Fitting a minibinder to an archaeal dihydrofolate reductase

This site on dihydrofolate reductase from a Nitrosopumilaceae archaeon poses a mixed chemical problem. Its strands offer mostly nonpolar side chains, while the surrounding loops and helices combine oily patches with charges and exposed backbone. A binder has to cover the nonpolar surface while replacing the hydrogen bonds that nearby polar groups would otherwise make with water.

Target sequence: MTKVTAYIASSLDGFIAKEDRSVDWLPENAESGYNDFYKSIDTVIIGKVTYEQILTFGKYPYNDKKSLVFTRTNQNTDENIEFLLDVEKFIESGFPGAGENIWLVGGAQIISAFLKNQAIDEIIISFIPVLLGKGIPLFENIENEIKLELIKTKKYDQLIETHYKVLK

Starting minibinder, 79 residues in three helices: QDEEEEEEKEKRKRMRELLEEMLEVVERLKDGDDDDEEEDEEEYRKLVKEFFEVYQKADPDSAFFYWSQFLVLVELLSQ

Backbone model:
Amino acid sequence: MTKVTAYIASSLDGFIAKEDRSVDWLPENAESGYNDFYKSIDTVIIGKVTYEQILTFGKYPYNDKKSLVFTRTNQNTDENIEFLLDVEKFIESGFPGAGENIWLVGGAQIISAFLKNQAIDEIIISFIPVLLGKGIPLFENIENEIKLELIKTKKYDQLIETHYKVLK
Amino acid sequence: QDEEEEEEKEKRKRMRELLEEMLEVVERLKDGDDDDEEEDEEEYRKLVKEFFEVYQKADPDSAFFYWSQFLVLVELLSQ
């Protein structure tokens, strides 16, 4: 019933960023299917650090969606924001408070935790046409190989976007 | 048409510039010996605020890549 999707941009050789985090590798005219994807989801899951950084410096960009934020401390629940303390327990309990279509925004620690608990159903990768050679890996700490089924691809000029179902 | 494309190009350029400036400030904040920590935190806040202002007006399909790099930068701060 509930579907969890990770949507990530990566170099062709599997890095989400350079080690020095410079952005000179991003193509000038890259496009993605993000807008259509965002319309298809009802819930975002975001880590504490990312949430706090967003709130400290600007408006919350996901106000039109239900938000589940993982944090170590209880906070006042807002109309569309719920705070959760335990990722593993949340998954074991069947995603309480979430809608049917969840975007796992990140950060990397949250994505890794969901992957470890076999809780990611789909993966969308926008492959930027560059080989970085090294950098921050797209996925880390995968204990066993995970098989994927290709659902859809779309070409955006020099970029290819792939949509995979995670086979369990 | 051409004016709209040029406006989007300028937004992408600005988002790239802001990410580069944010990275420089983050590196100073993480140094541990940052004598100007309070000033760097204020600069970071201003940069992030401007980034969000540009991001909100940009084409979401292209802005996604800059947002993705912002998320990487935020992760770096948590370390």

At the start, binder helix 3 reaches the target's strands through F64 and F65. Helix 1 follows the loop around target V23, and helix 2 rests against target Q53 and F57. Each candidate adds substitutions to the parent sequence, the best design so far. All structures and effects on binding here are computed, not measured.

1. With F52M/F65S, predicted affinity falls. Binder F65 fills a pocket that includes target A9, A30, I128 and L159, whereas the small, polar serine only grazes it. Binder M52 also shifts from target F57 to G58. The emptied pocket is a likely cost, though the two effects cannot be separated.

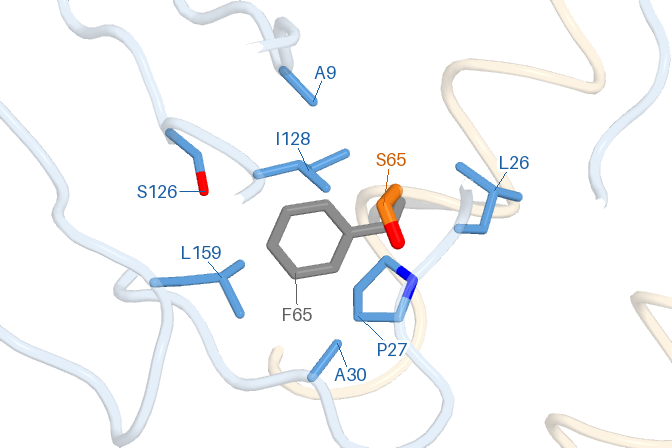
Binder F65S, with the old side chain in gray, the new one in orange, and target residues including A9, A30, I128 and L159 in blue. These views use one predicted model apiece and draw its polar contacts as dashes; the text counts only contacts that most of the models share.

2. V48G/V74I makes predicted affinity rise and becomes the parent sequence. Binder G48 gives up most of valine's contact with target F57, but the longer I74 reaches that ring, leaving target V49 and keeping Q53. Isoleucine may be covering the aromatic surface from another direction. Elsewhere, binder Q56 gains a hydrogen bond to the backbone of target K59, and binder E75 to target T50.

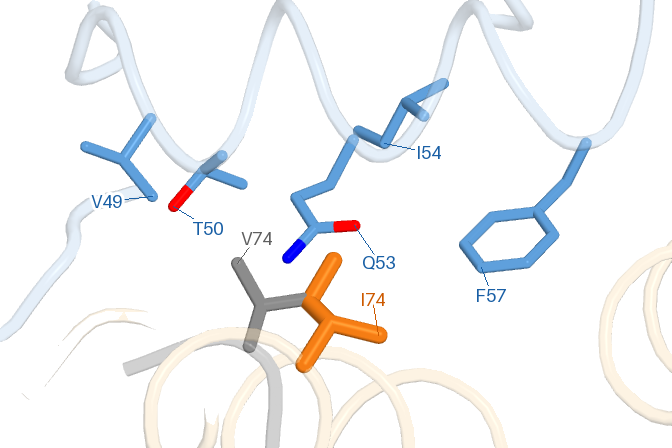
Binder V74I beside target V49, Q53 and F57.

3. Predicted affinity falls for Y44N/S62L/F65H/I74V. Binder N44 and V74 both draw back from target F57, while binder L62 settles against target E31. Binder H65 hydrogen-bonds to target S126 but no longer packs against A9, E31 or S32. The new polar bond probably cannot repay the packing lost across these patches.

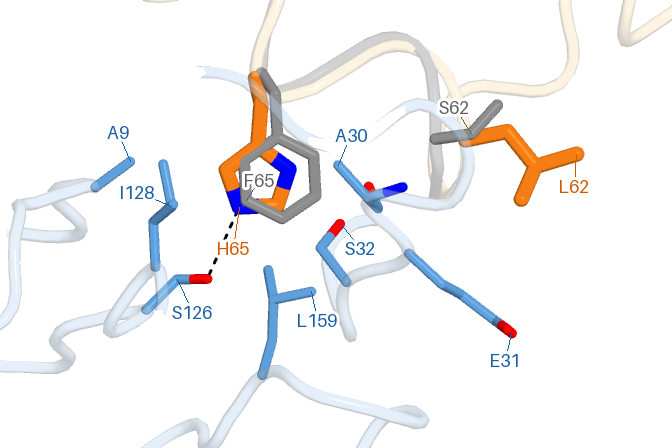
Binder F65H and S62L with target A9, E31, S126 and I128.

4. L23R/Y66V leaves predicted affinity about level, so the parent sequence stays. The long binder R23 adds target D20 to its contacts with R21 and S22, while the short binder V66 nearly loses target L26. Binder R16 also drops its hydrogen bonds to that loop's backbone as binder E20 forms one. Gains and losses may cancel.

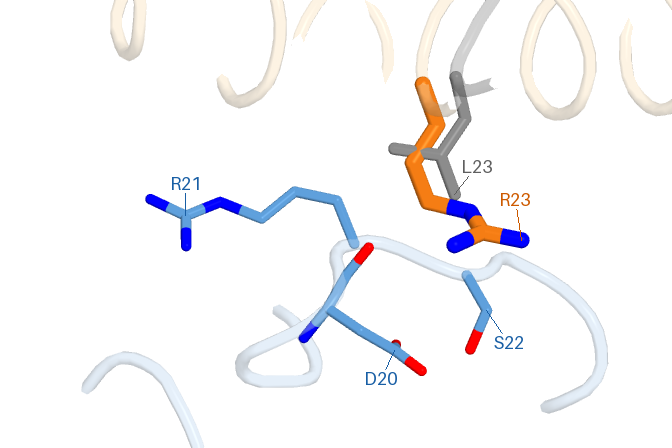
Binder L23R next to target D20, R21 and S22.

5. For F52D/F65Y, predicted affinity falls. In the parent sequence, binder F52 spreads across target I54, F57, G58, K59 and P61. Aspartate keeps only F57 and brings a charge to a largely nonpolar patch, a plausible penalty. Binder Y65 stays in its pocket and hydrogen-bonds to target S126 and the E31 backbone, but its separate effect is unknown.

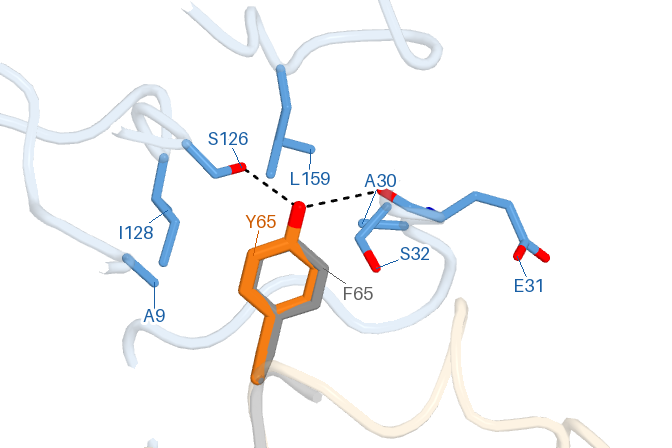
Binder F65Y among target A9, E31, S126 and L159.

6. Y44I/Q56W also lowers predicted affinity. Binder I44 keeps target F57 and adds T56. The bulky binder W56 trades a hydrogen bond to the target K59 backbone for packing against Y34, and binder L23 loses target R21 and S22. Changes that far apart suggest a shift in how the binder sits, which new salt bridges from helix 1 do not offset.

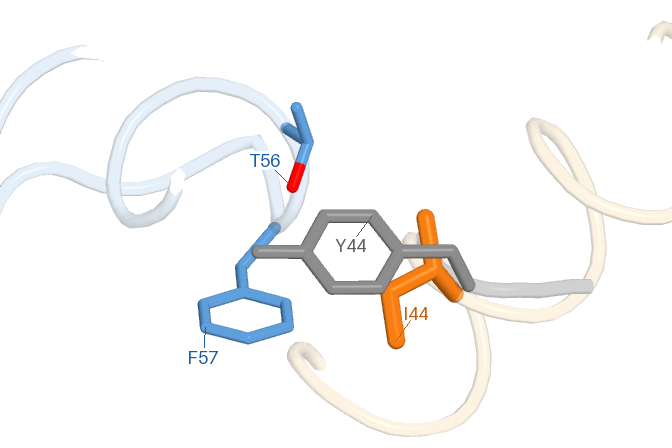
Binder Y44I near target T56 and F57, with the old binder laid onto the new pose.

7. Predicted affinity falls with R16V/F64L. Binder R16 donates hydrogen bonds to the backbone of target V23 and L26, and valine has neither the reach nor the donors to do so. Binder L64 still meets target Y7 and Y34. Losing arginine is the more visible change, although candidate 4 sheds the same bonds without a net cost.

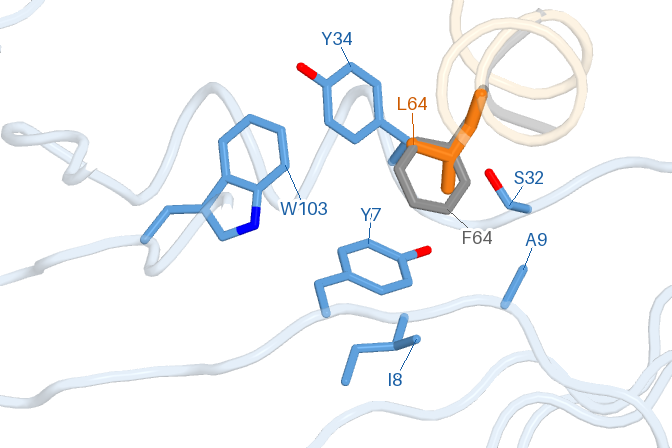
Binder F64L with target Y7, I8, Y34 and W103.

8. L23Y/F52M/F65N/V72Y holds predicted affinity roughly steady and is not carried forward. Binder N65 retains only target I128, and binder M52 only target F57. In exchange, binder Y72 spreads over target I16, A17 and I136 and hydrogen-bonds to R21, while binder Y23 lies against target R21 and V23. The added loop contacts may compensate for the poorly filled pocket.

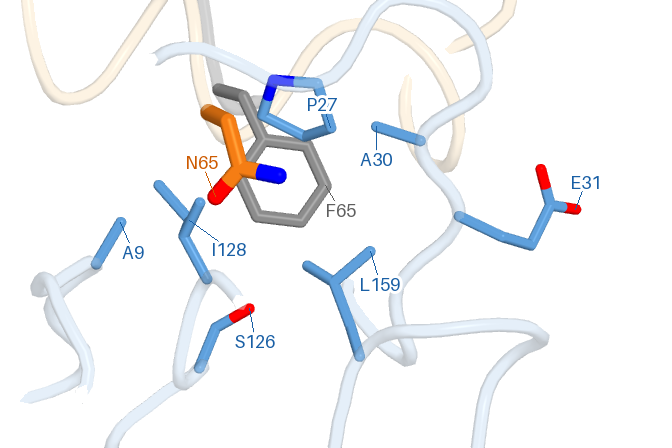
Binder F65N with target A9, A30, I128 and L159.

9. Under R16K/L19W/R45Q/E75K, predicted affinity falls. Binder K16 fails to reproduce arginine's backbone bonds, and the charge reversal at binder position 75 removes hydrogen bonds to target T50 and G107. Binder W19 bonds to the target R21 backbone and binder Q45 to target T56, but apparently these gains are too small.

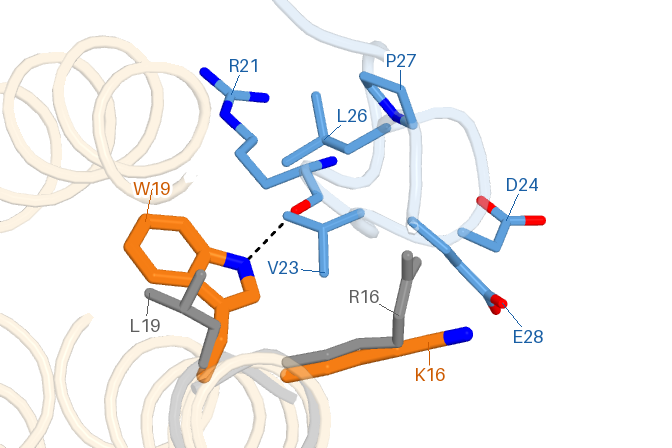
Binder R16K and L19W alongside target R21, V23, D24 and L26.

10. Predicted affinity rises with L23N/R45Q/F52M/D61N, the new parent sequence. Binder N23 replaces nonpolar contact with hydrogen bonds to target R21 and the D20 backbone. Binder Q45 bonds to target T56 and leans on F57, the only target residue that binder M52 still packs against. Binder N61 preserves aspartate's bonds to target S32, Y34 and N35 while removing a negative charge near target E31. Better polar matching is a reasonable explanation, but no single substitution can take the credit.

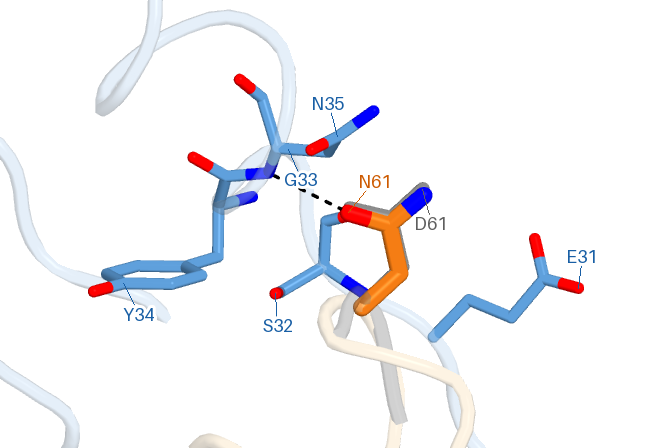
Binder D61N beside target E31, S32, Y34 and N35.

11. F64Q/L77Y brings little change in predicted affinity, and the parent sequence stands. Binder Q64 keeps target Y34 but lets go of Y7, I8 and W103. Binder Y77 reaches target Q53 from a position that had no lasting contact. That gain, with new hydrogen bonds from binder Y44 and N61, may balance the lost aromatic packing.

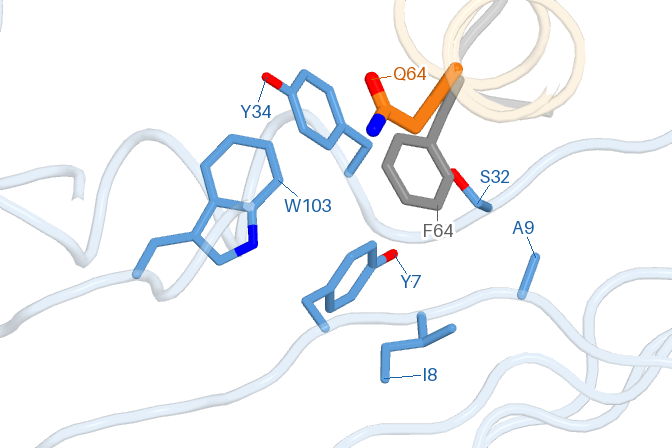
Binder F64Q with target Y7, I8, Y34 and W103.

12. With R16N/L19M/N23L/L71Y, predicted affinity falls. Binder N16 and L23 lack their predecessors' hydrogen bonds to target D20, R21 and V23, and binder E27 loses its salt bridge to target R21. Binder M19 stays on target V23. Binder Y71 gains broad packing and backbone bonds at target G106 and G107, but the loss of polar contacts along helix 1 may outweigh them.

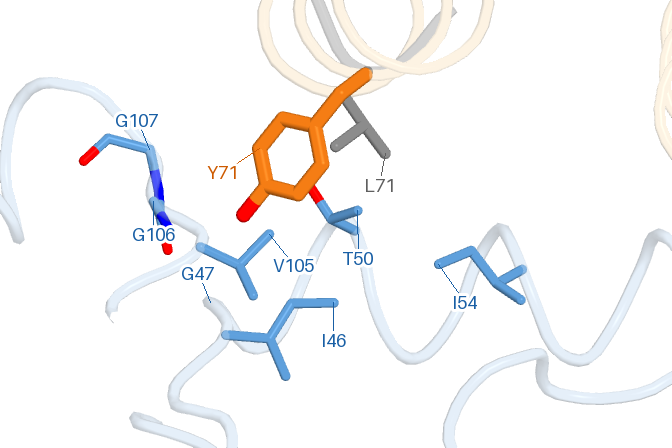
Binder L71Y among target T50, V105, G106 and G107.

13. Predicted affinity falls sharply for E20H/Y44N/S62G/I74V. The binder cannot be placed reliably, so there are no new contacts to explain the result. In the parent sequence, binder Y44 and I74 both cover target Q53 and F57, binder E20 rests on target V23, and binder S62 skims target A30. Y44N and I74V also occur in candidate 3, which casts suspicion on that pair without isolating it.

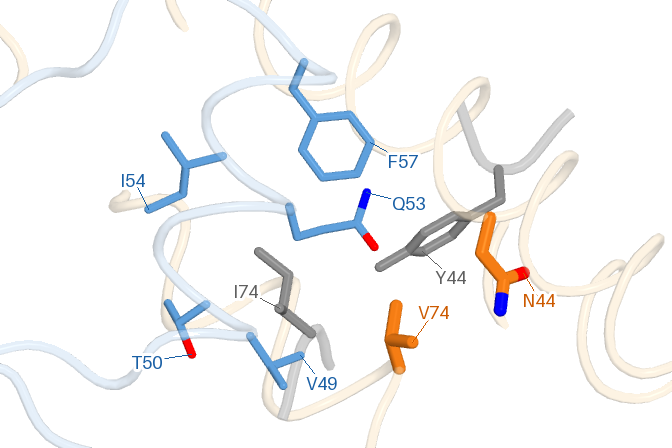
Binder I74V and Y44N near target T50, Q53 and F57, with the variant laid onto the earlier design's pose.

14. K49Q/Q56H/S68Q/S78N raises predicted affinity and takes over as the parent sequence. Binder H56 keeps the hydrogen bond to the target K59 backbone and lays its ring against K59 and P61. Binder Q68 spans a gap that serine does not, touching target A9 and bonding to its backbone. Binder Q49 and N78 remain on target F57 and V49, respectively. Together, the substitutions seem to extend the interface while preserving what is already there.

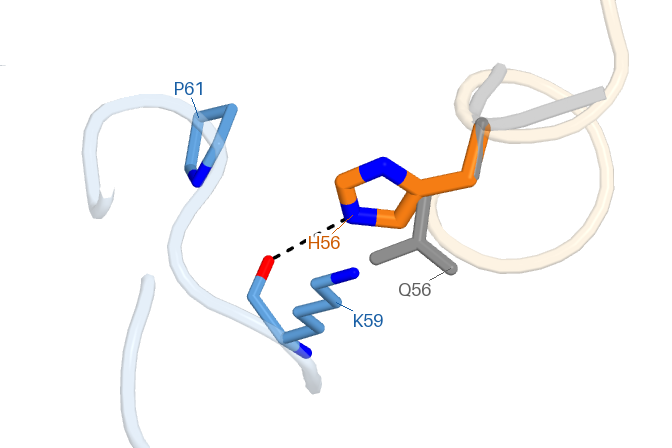
Binder Q56H beside target K59 and P61.

15. For F65Y/L71M/E75N/N78D, predicted affinity falls. Binder Y65 again bonds to target S126 and the E31 backbone, this time losing I128. Binder M71 packs against target T50 and I54, binder N75 bonds to target T50, and binder D78 stays on target V49. These contacts do not readily explain the decline, though burying a hydroxyl or setting a charge against valine could be costly.

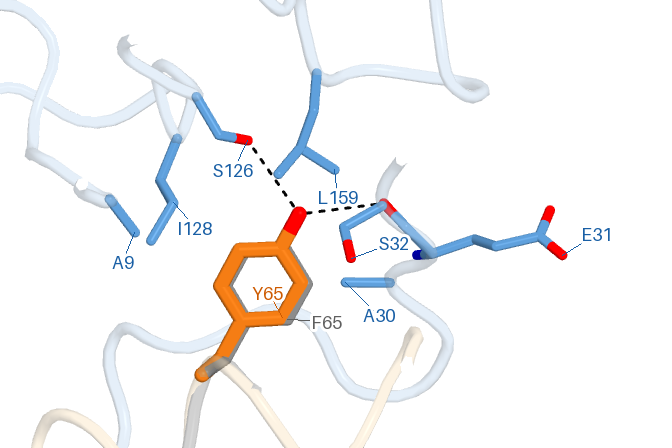
Binder F65Y with target A9, E31, S126 and I128.

The best design is candidate 14, whose predicted affinity is far above the start and whose interface is modelled with confidence. It accumulates V48G/V74I, L23N/R45Q/F52M/D61N and K49Q/Q56H/S68Q/S78N.

Final sequence: QDEEEEEEKEKRKRMRELLEEMNEVVERLKDGDDDDEEEDEEEYQKLGQEFMEVYHKADPNSAFFYWQQFLVLIELLNQ

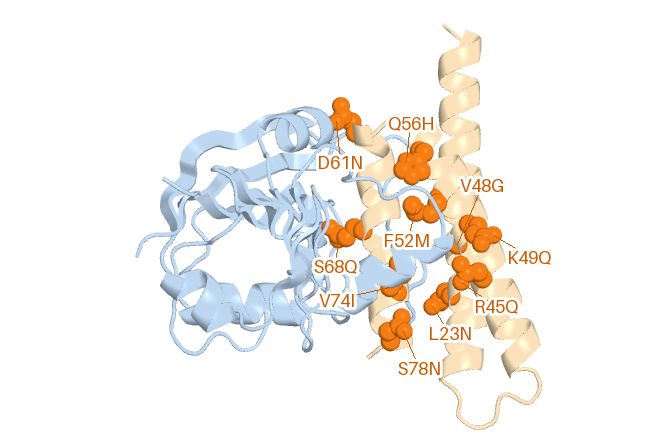
The final complex, with the target in pale blue, the binder in pale orange, and side chains that differ from the start as orange spheres.

The predictions favor an aromatic core on binder helix 3: F64 against target Y7 and Y34, F65 between target A9, I128 and L159, and W67 against target I54 and Y62. They also favor surrounding target F57 with binder Y44, M52 and I74. Around this core, the preferred side chains make hydrogen bonds, often to target backbone. Binder R16 and N23 hold the loop from target D20 to L26, while binder Q45, H56, N61 and Q68 reach target T56, K59, S32 and A9, respectively.

Because the substitutions come in groups, the cautions are inferences. No candidate that replaces binder R16, Y44 or F65 improves predicted affinity, and F64 or F65 is lost without a net penalty only when contacts are added elsewhere. The predictions also discourage shrinking binder positions 44 and 74 together, or introducing aspartate at 52 or lysine at 75. Overall, they favor keeping the nonpolar surface covered and adding uncharged polar side chains long enough to reach the target's backbone.